# Designing a nanobody against a HEPN domain protein

The target is a HEPN domain protein from Methanoculleus.

Target sequence: MDANMREAGRWLRQGERDLVSARNSCRSGDFEWACFQAQQSAEKTLKALLYARGYRRILTHSVYELIREIGEYEPSFLALKSEAKALDAAYITTRYPDSIVGNLTPSEYYDREDAEECIEHADSICSAAREALAG

Starting nanobody: QVQLQESGGGLVQAGGSLRLSCAASGSITDFDIMGWYRQAPGKQRELVAHSLQGSMRIYADSVKGRFTISRDNAKNTVYLQMNSLKPEDTAVYYCNAMLLGRDLEPYHYWGQGTQVTVSS

Here is the predicted structure of the unmutated complex.
Amino acid sequence: MDANMREAGRWLRQGERDLVSARNSCRSGDFEWACFQAQQSAEKTLKALLYARGYRRILTHSVYELIREIGEYEPSFLALKSEAKALDAAYITTRYPDSIVGNLTPSEYYDREDAEECIEHADSICSAAREALAG
Amino acid sequence: QVQLQESGGGLVQAGGSLRLSCAASGSITDFDIMGWYRQAPGKQRELVAHSLQGSMRIYADSVKGRFTISRDNAKNTVYLQMNSLKPEDTAVYYCNAMLLGRDLEPYHYWGQGTQVTVSS
Repeated sequence: MDANMREAGRWLRQGERDLVSARNSCRSGDFEWACFQAQQSAEKTLKALLYARGYRRILTHSVYELIREIGEYEPSFLALKSEAKALDAAYITTRYPDSIVGNLTPSEYYDREDAEECIEHADSICSAAREALAG
Repeated sequence: QVQLQESGGGLVQAGGSLRLSCAASGSITDFDIMGWYRQAPGKQRELVAHSLQGSMRIYADSVKGRFTISRDNAKNTVYLQMNSLKPEDTAVYYCNAMLLGRDLEPYHYWGQGTQVTVSS
């Protein structure tokens, strides 16, 4: 097992753990945390693919930018652009509470349906990444 | 730069409907978050609705079930369908675009606002 695949495995495992955390947060009613953790899951699992190909120092948090980069060599991932953009929006609203003008907090912004959608998006991305790494 | 132009405001009786439009021009894309905020006299500006990419739409609790946001990416236009209007919906309604920078840092653009007045 080469160093690239070892690093990819580490990132994939952490991304999958984040998805489990997102589901737990959703069950507990912590919907903003579920959305954030879903985004983190997707970010890490896509970084795993890039690490497998020898990338280093992947600094972006954008799931969409990661999807575009992977799509240069694996075009099937471009089908996930909508999921990626939705998760990027979730990152912004949970990381930057003042991105929502006024008194609303991130915890008041998201409901269960929103969290479930973010989790579905992250699950699709994780499944695609796992399959790509297995091949 | 992004420029936003609202239209469709006006005076309406309680229980009535209005449809607001916001045309966006400049360097906006279908990837940016667009939405509507409102500000009543003496109150701070509050979120009404955001249209995120795909099918995700976020609404303030006070308008859920009554207002519907929609977006026409070909025209760079966002709409707010307001049904079952109440006097407490009276406010200046502002179109908002929130651009997503490279590291997802948000930046807001605002329209000039359109007045909605709901009489009892």

Every structure and binding effect here is a computer prediction, not a measurement.

## CDR3 and CDR1

True or false: L100I+D103N+H108E weakens the binder? All three substitutions lie in CDR3 (numbering is sequential along each chain), and the original residues have no assignable contacts, since the starting nanobody cannot be placed reliably on the target.

False: predicted binding becomes far stronger, and this mutant becomes the incumbent, the design that further substitutions build on. Binder Ile100 rests against target Asp88, Ala89 and Ile92. Binder Asn103 hydrogen-bonds to the backbone of target His61 and, through its own backbone, to target Glu65, while binder Glu108 grazes target Ser99 and Val101. Isoleucine's shape may suit the helix it meets, but no single substitution can take the credit.

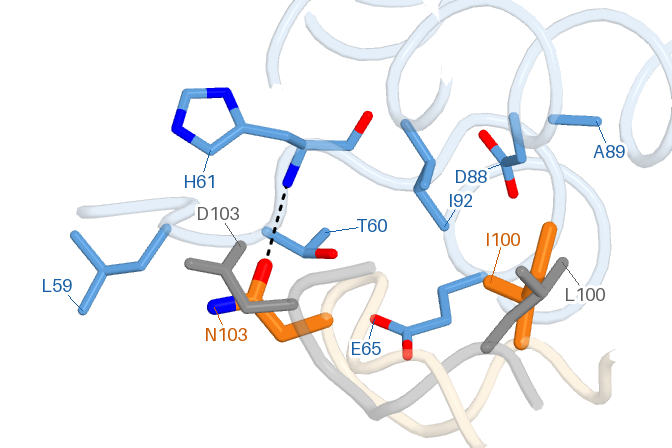
L100I and D103N near target His61, Glu65, Asp88, Ala89 and Ile92, with old side chains gray, new ones orange and target residues blue. Dashes in these pictures mark polar contacts in a single prediction; the text goes by what most predictions agree on, which may be fewer bonds.

Should D30N count as a gain-of-binding mutant? The binder's Asp30, in CDR1, has no consistent partner in this pose.

No, the predicted effect is neutral, and the incumbent stays. Asn30 only brushes target Lys85, and binder Leu104 loses contact with target Ile92. Position 30 is probably too loosely engaged here for its charge to matter.

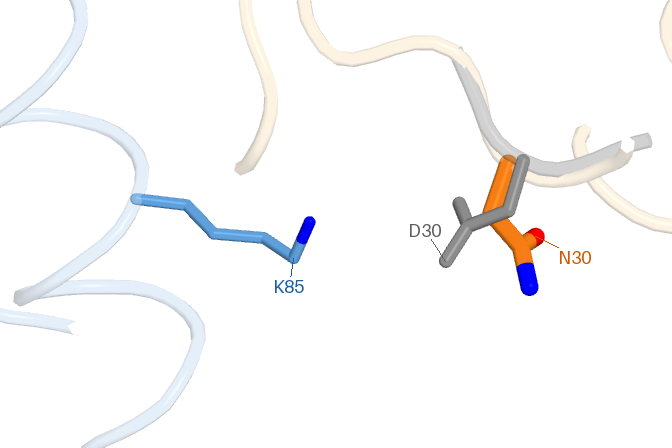
D30N beside target Lys85.

## CDR2 and the middle of CDR3

Does S55I+R57F+L104V help or hurt? In CDR2, Ser55 hydrogen-bonds to target Glu117 and Arg57 skims target Asp114. In CDR3, Leu104 nestles among target His61, Ser62, Asp88, Tyr91 and Ile92.

It hurts predicted binding badly, and the mutant is dropped. With no reliable pose, there are no new contacts to inspect. Valine may be too short to fill leucine's place, and two greasy side chains may sit poorly beside acidic residues, but these effects cannot be separated.

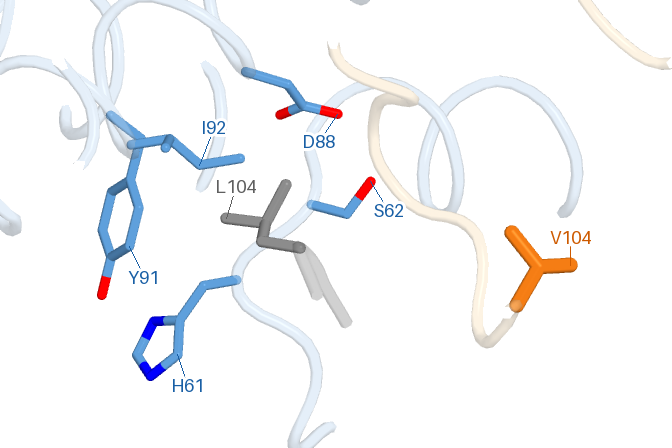
L104V laid onto the incumbent's pose, with target His61, Ser62, Asp88, Tyr91 and Ile92.

How about L52M+S55R+M56I, all in CDR2: good idea or bad? Leu52 lightly touches target Ala86, Ala89 and Tyr109, and Ser55 bonds to target Glu117. Binder Met56 lies against target Asp114 and Glu117, with a backbone hydrogen bond to the latter.

Bad idea: predicted binding drops, so the incumbent stays. Met52 meets target Ala89 and Thr93, while Arg55 engages target Glu117 and forms a salt bridge with target Glu120. However, Ile56 retains only target Glu117, binder His50 leaves target Tyr109, and binder Gln44 leaves target Gly102. These losses seem to outweigh the new salt bridge.

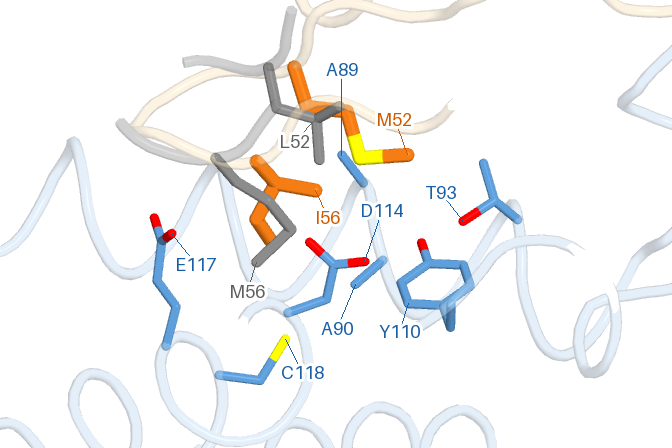
M56I and L52M near target Ala89, Thr93, Asp114 and Glu117.

True or false: N103D weakens the binder? It restores the original CDR3 residue where Asn103 hydrogen-bonds with target His61 and Glu65.

False: predicted binding barely shifts, and Asn103 stays. Aspartate loses the bond to target His61 but keeps its backbone bond to target Glu65, and binder Met98 reaches target Ser99. The first mutant's gain therefore probably owes more to L100I, H108E or both.

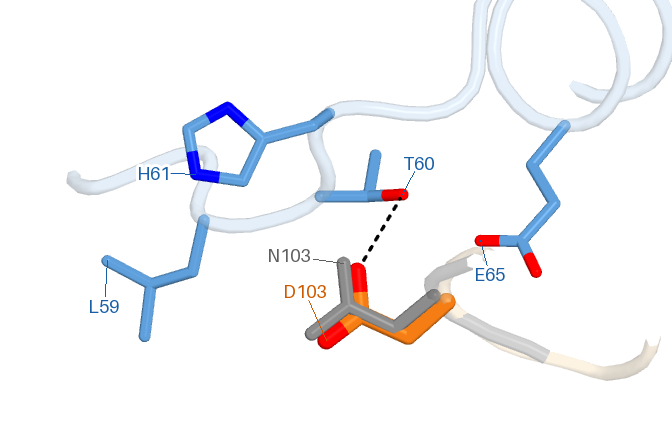
N103D near target Leu59, Thr60, His61 and Glu65.

## CDR2 against the target's helices

Is I58V a gain-of-binding mutant? The binder's Ile58, in CDR2, sits against target Tyr109, Tyr110 and Asp114.

No, modelled binding is about the same, and Ile58 is kept. The smaller valine holds only target Tyr109. Elsewhere, binder Gln53 gains target Ala86, and binder Met56 gains target Cys118 while losing its backbone bond. Such adjustments may offset the missing methyl group.

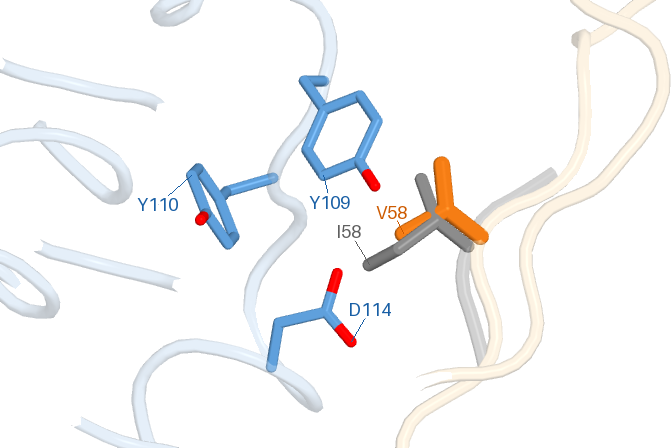
I58V with target Tyr109, Tyr110 and Asp114.

Does Q53Y help or hurt? The binder's Gln53, also in CDR2, leans on target Lys85.

It helps predicted binding, and the mutant becomes the incumbent. Tyr53 covers target Ser82 as well as Lys85. Binder Leu52 gains target Ala90 and Thr93, and binder Ile33 gains target Ile92, although binder Tyr37 and His50 lose hydrogen bonds. A flat ring plausibly offers more surface to the helix and to lysine's hydrocarbon stem.

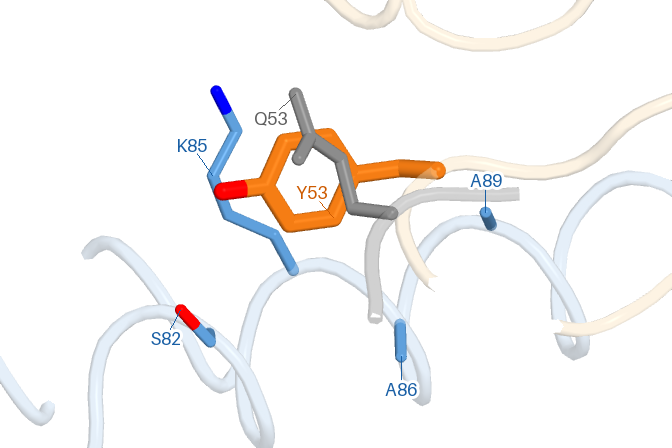
Q53Y with target Ser82, Lys85, Ala86 and Ala89.

And M56N: good idea or bad? This CDR2 methionine now lies among target Tyr110, Asp114 and Cys118.

Bad idea: computed affinity falls, and Met56 stays. Asn56 hydrogen-bonds to target Asp114 and touches target Glu117, but the contacts just gained by binder Ile33 and Leu52 disappear. A short polar side chain apparently cannot replace methionine's long, flexible reach, even with a new hydrogen bond.

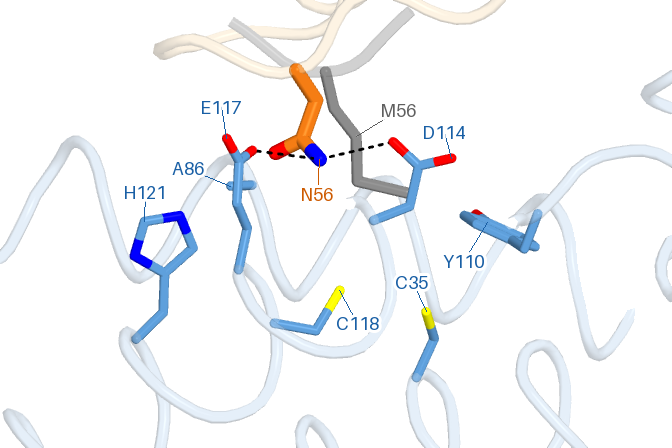
M56N near target Tyr110, Asp114, Glu117 and Cys118.

## Around target Ala89, Ile92 and Tyr96

True or false: R102D+L104G+P106I weakens the binder? In CDR3, Arg102 grazes target Glu65, Leu104 contacts target His61, Ser62, Asp88 and Tyr91, and Pro106 rests on target Tyr96.

True: predicted binding weakens, and the incumbent stands. In a shifted pose, Asp102 forms a salt bridge with target Arg68 but approaches the like charge of target Glu65. Gly104 merely brushes target Tyr96, while Ile106 spans target Ile92 and Tyr96. Losing the leucine and crowding two negative charges are both plausible costs.

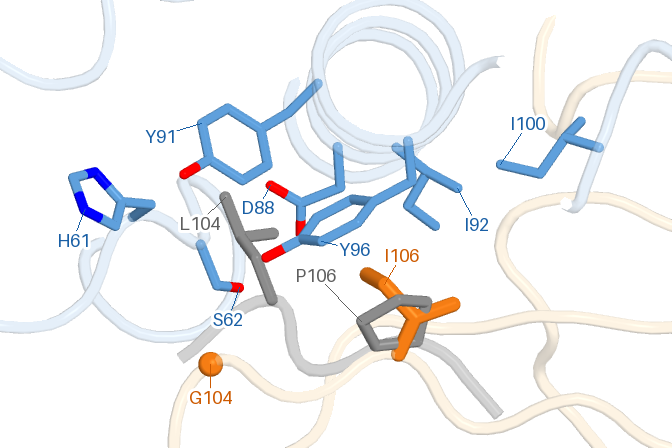
L104G and P106I near target His61, Ser62, Asp88, Tyr91, Ile92 and Tyr96.

Should P106V alone count as a gain-of-binding mutant? It replaces the same CDR3 proline that rests on target Tyr96.

Yes, it gains predicted binding and becomes the incumbent. Val106 reaches both target Ile92 and Tyr96, and binder Met98 and Glu108 also engage that tyrosine. A branched hydrophobic side chain seems to suit this patch. Isoleucine reaches the same pair in the previous mutant, where its companions may mask a benefit.

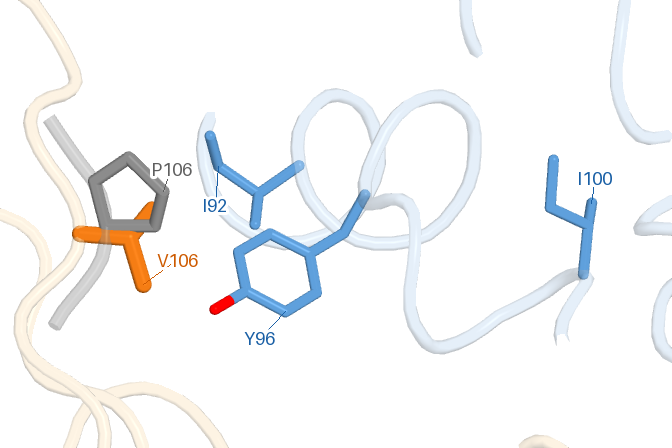
P106V with target Ile92, Tyr96 and Ile100.

Does L52F help or hurt? The binder's Leu52, in CDR2, now contacts target Ala89, Ala90 and Thr93.

It helps in the prediction, and Phe52 is carried forward. The pose shifts, with the ring lying over target Ala86 and Ala89. In CDR1, Ile33 leaves target Ile92 and Thr93, while Asp30 gains a salt bridge to target Lys81 and a backbone hydrogen bond to target Lys85. The small alanines probably leave room for a ring, and part of the benefit may come from repositioning CDR1.

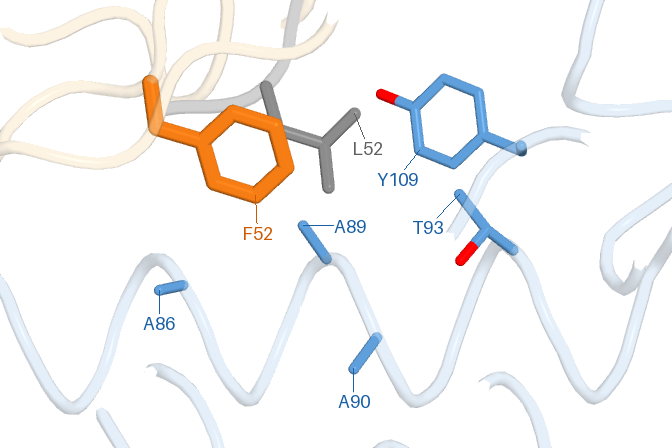
L52F near target Ala86, Ala89, Ala90 and Thr93.

## The target's stretch from Ser99 to Asp114

What about I58M: good idea or bad? The CDR2 isoleucine still sits against target Tyr109, Tyr110 and Asp114.

Bad idea: predicted binding drops steeply, and Ile58 stays. Methionine touches the same residues, so its own contacts do not explain the loss. Farther away, binder Asp30 lets go of target Lys81 and Lys85. Since valine is tolerated in an earlier incumbent, branching close to the backbone may help set the binder's position.

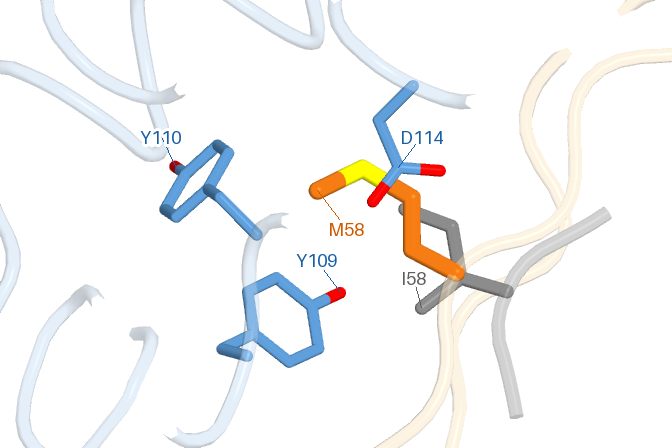
I58M with target Tyr109, Tyr110 and Asp114.

True or false: E108W weakens the binder? Glu108, in CDR3, now only skims target Ser99 and Val101.

False: computed binding hardly moves, and Glu108 remains. Trp108 lies on target Val101, whose backbone gains a hydrogen bond from binder Tyr37, while binder Asp32 loses its packing against target Lys85. Tolerance of such different side chains suggests a peripheral position.

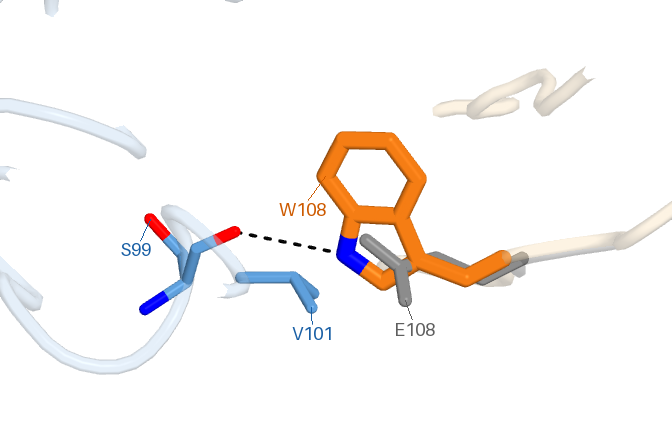
E108W beside target Ser99 and Val101.

## Across the three CDRs

Is I33Y+G54S+R102K a gain-of-binding mutant? Each original residue makes only glancing contact: CDR1's Ile33 with target Ala89 and Tyr109, CDR2's Gly54 with target Ser82, and CDR3's Arg102 with target Glu65.

No, it loses a great deal of predicted binding and is discarded. No dependable pose remains to show why. Tyrosine may crowd the interface, or serine may disturb a turn that needs glycine's flexibility.

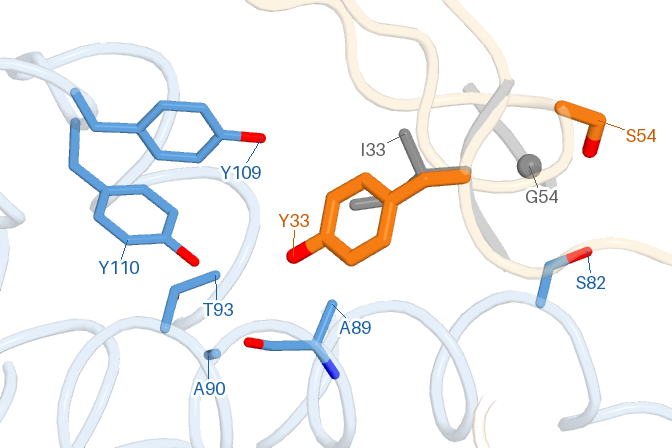
I33Y and G54S laid onto the incumbent's pose, near target Ser82, Ala89, Thr93 and Tyr109.

Does D30I help or hurt? Asp30, in CDR1, now forms salt bridges with target Lys81 and Lys85, plus a backbone hydrogen bond to the latter.

It hurts predicted binding severely, so Asp30 stays. Ile30 finds no lasting partner, probably because a hydrocarbon cannot pair with the lysines' charges. The neutral result for D30N comes from an earlier pose without these bridges, which suggests that a position's importance can change as the binder moves.

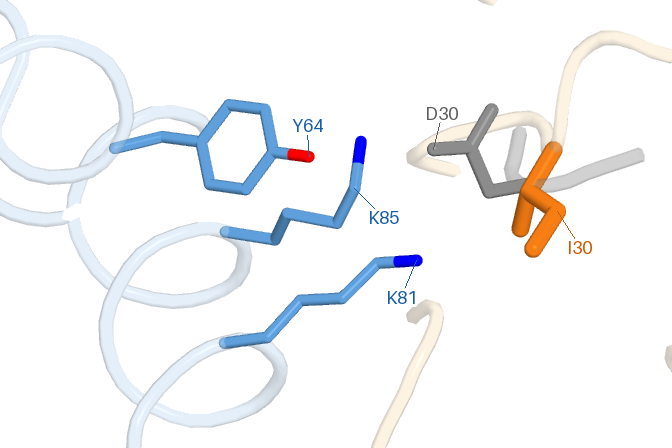
D30I near target Tyr64, Lys81 and Lys85.

Now L104N: good idea or bad? The CDR3 leucine is tucked against target His61, Ser62, Asp88 and Tyr91.

Bad idea: expected affinity falls sharply, and Leu104 is kept. Asn104 touches only target His61 and Ile92, and binder Asn103 loses its backbone bond to target Glu65. This site seems to need leucine's nonpolar bulk, consistent with the losses in the mutants carrying valine or glycine here.

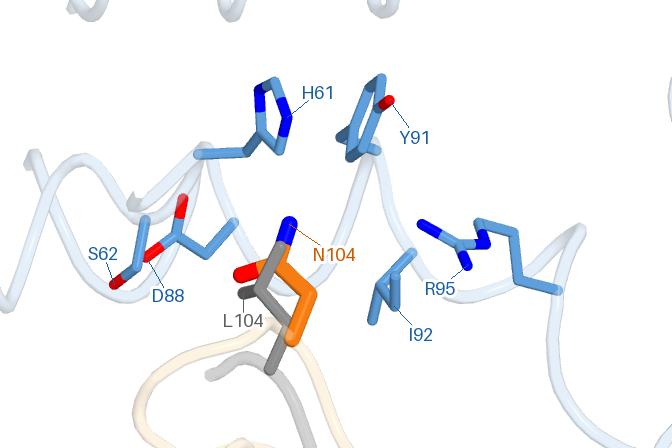
L104N among target His61, Ser62, Asp88, Tyr91 and Ile92.

True or false: S55N weakens the binder? Ser55, in CDR2, hydrogen-bonds to target Glu117.

False: predicted binding holds steady, and the incumbent stays. Asn55 only grazes target Glu117, so serine's bond appears dispensable, perhaps because water can serve the glutamate just as well.

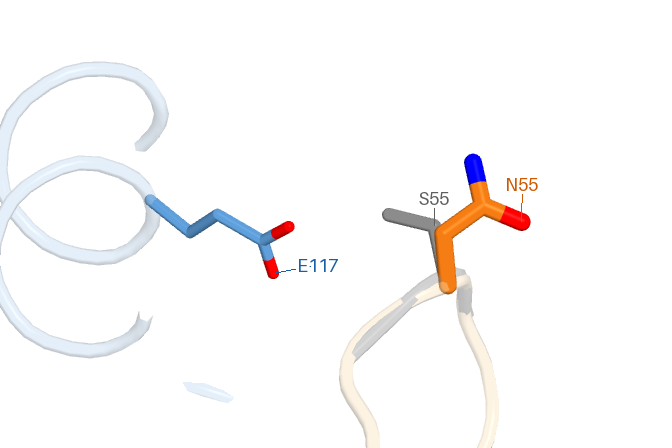
S55N beside target Glu117.

## The whole interface

The best design carries L52F+Q53Y+L100I+D103N+P106V+H108E. It has a confidently modelled interface and is predicted to bind far better than the starting nanobody.

Final sequence: QVQLQESGGGLVQAGGSLRLSCAASGSITDFDIMGWYRQAPGKQRELVAHSFYGSMRIYADSVKGRFTISRDNAKNTVYLQMNSLKPEDTAVYYCNAMLIGRNLEVYEYWGQGTQVTVSS

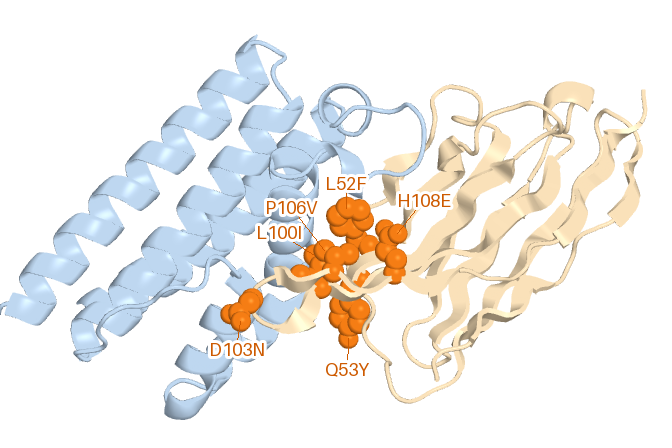
The final complex, with the target pale blue, the binder pale orange and side chains that differ from the start as orange spheres.

The predictions favor a binder that covers the target's helical surface from Lys81 to Ile92. That means aromatic rings at binder positions 52 and 53, valine at 106 and probably isoleucine at 100, though that substitution is never tested alone. In the resulting pose, they favor aspartate at binder position 30 to pair with target Lys81 and Lys85, with binder Asp32 also bridging to the latter.

Around that helix, they favor nonpolar side chains of particular shapes: binder Leu104 beside target His61 and Tyr91, the long Met56 against target Asp114 and Cys118, and isoleucine or valine at 58 against target Tyr109. Binder positions 55, 103 and 108 tolerate the single substitutions tried.

The predictions argue against short polar residues at binder positions 56 and 104, methionine at 58 and a hydrophobic replacement for Asp30. They also counsel against changing lightly contacting residues such as binder Ile33, Gly54 and Arg102 all at once.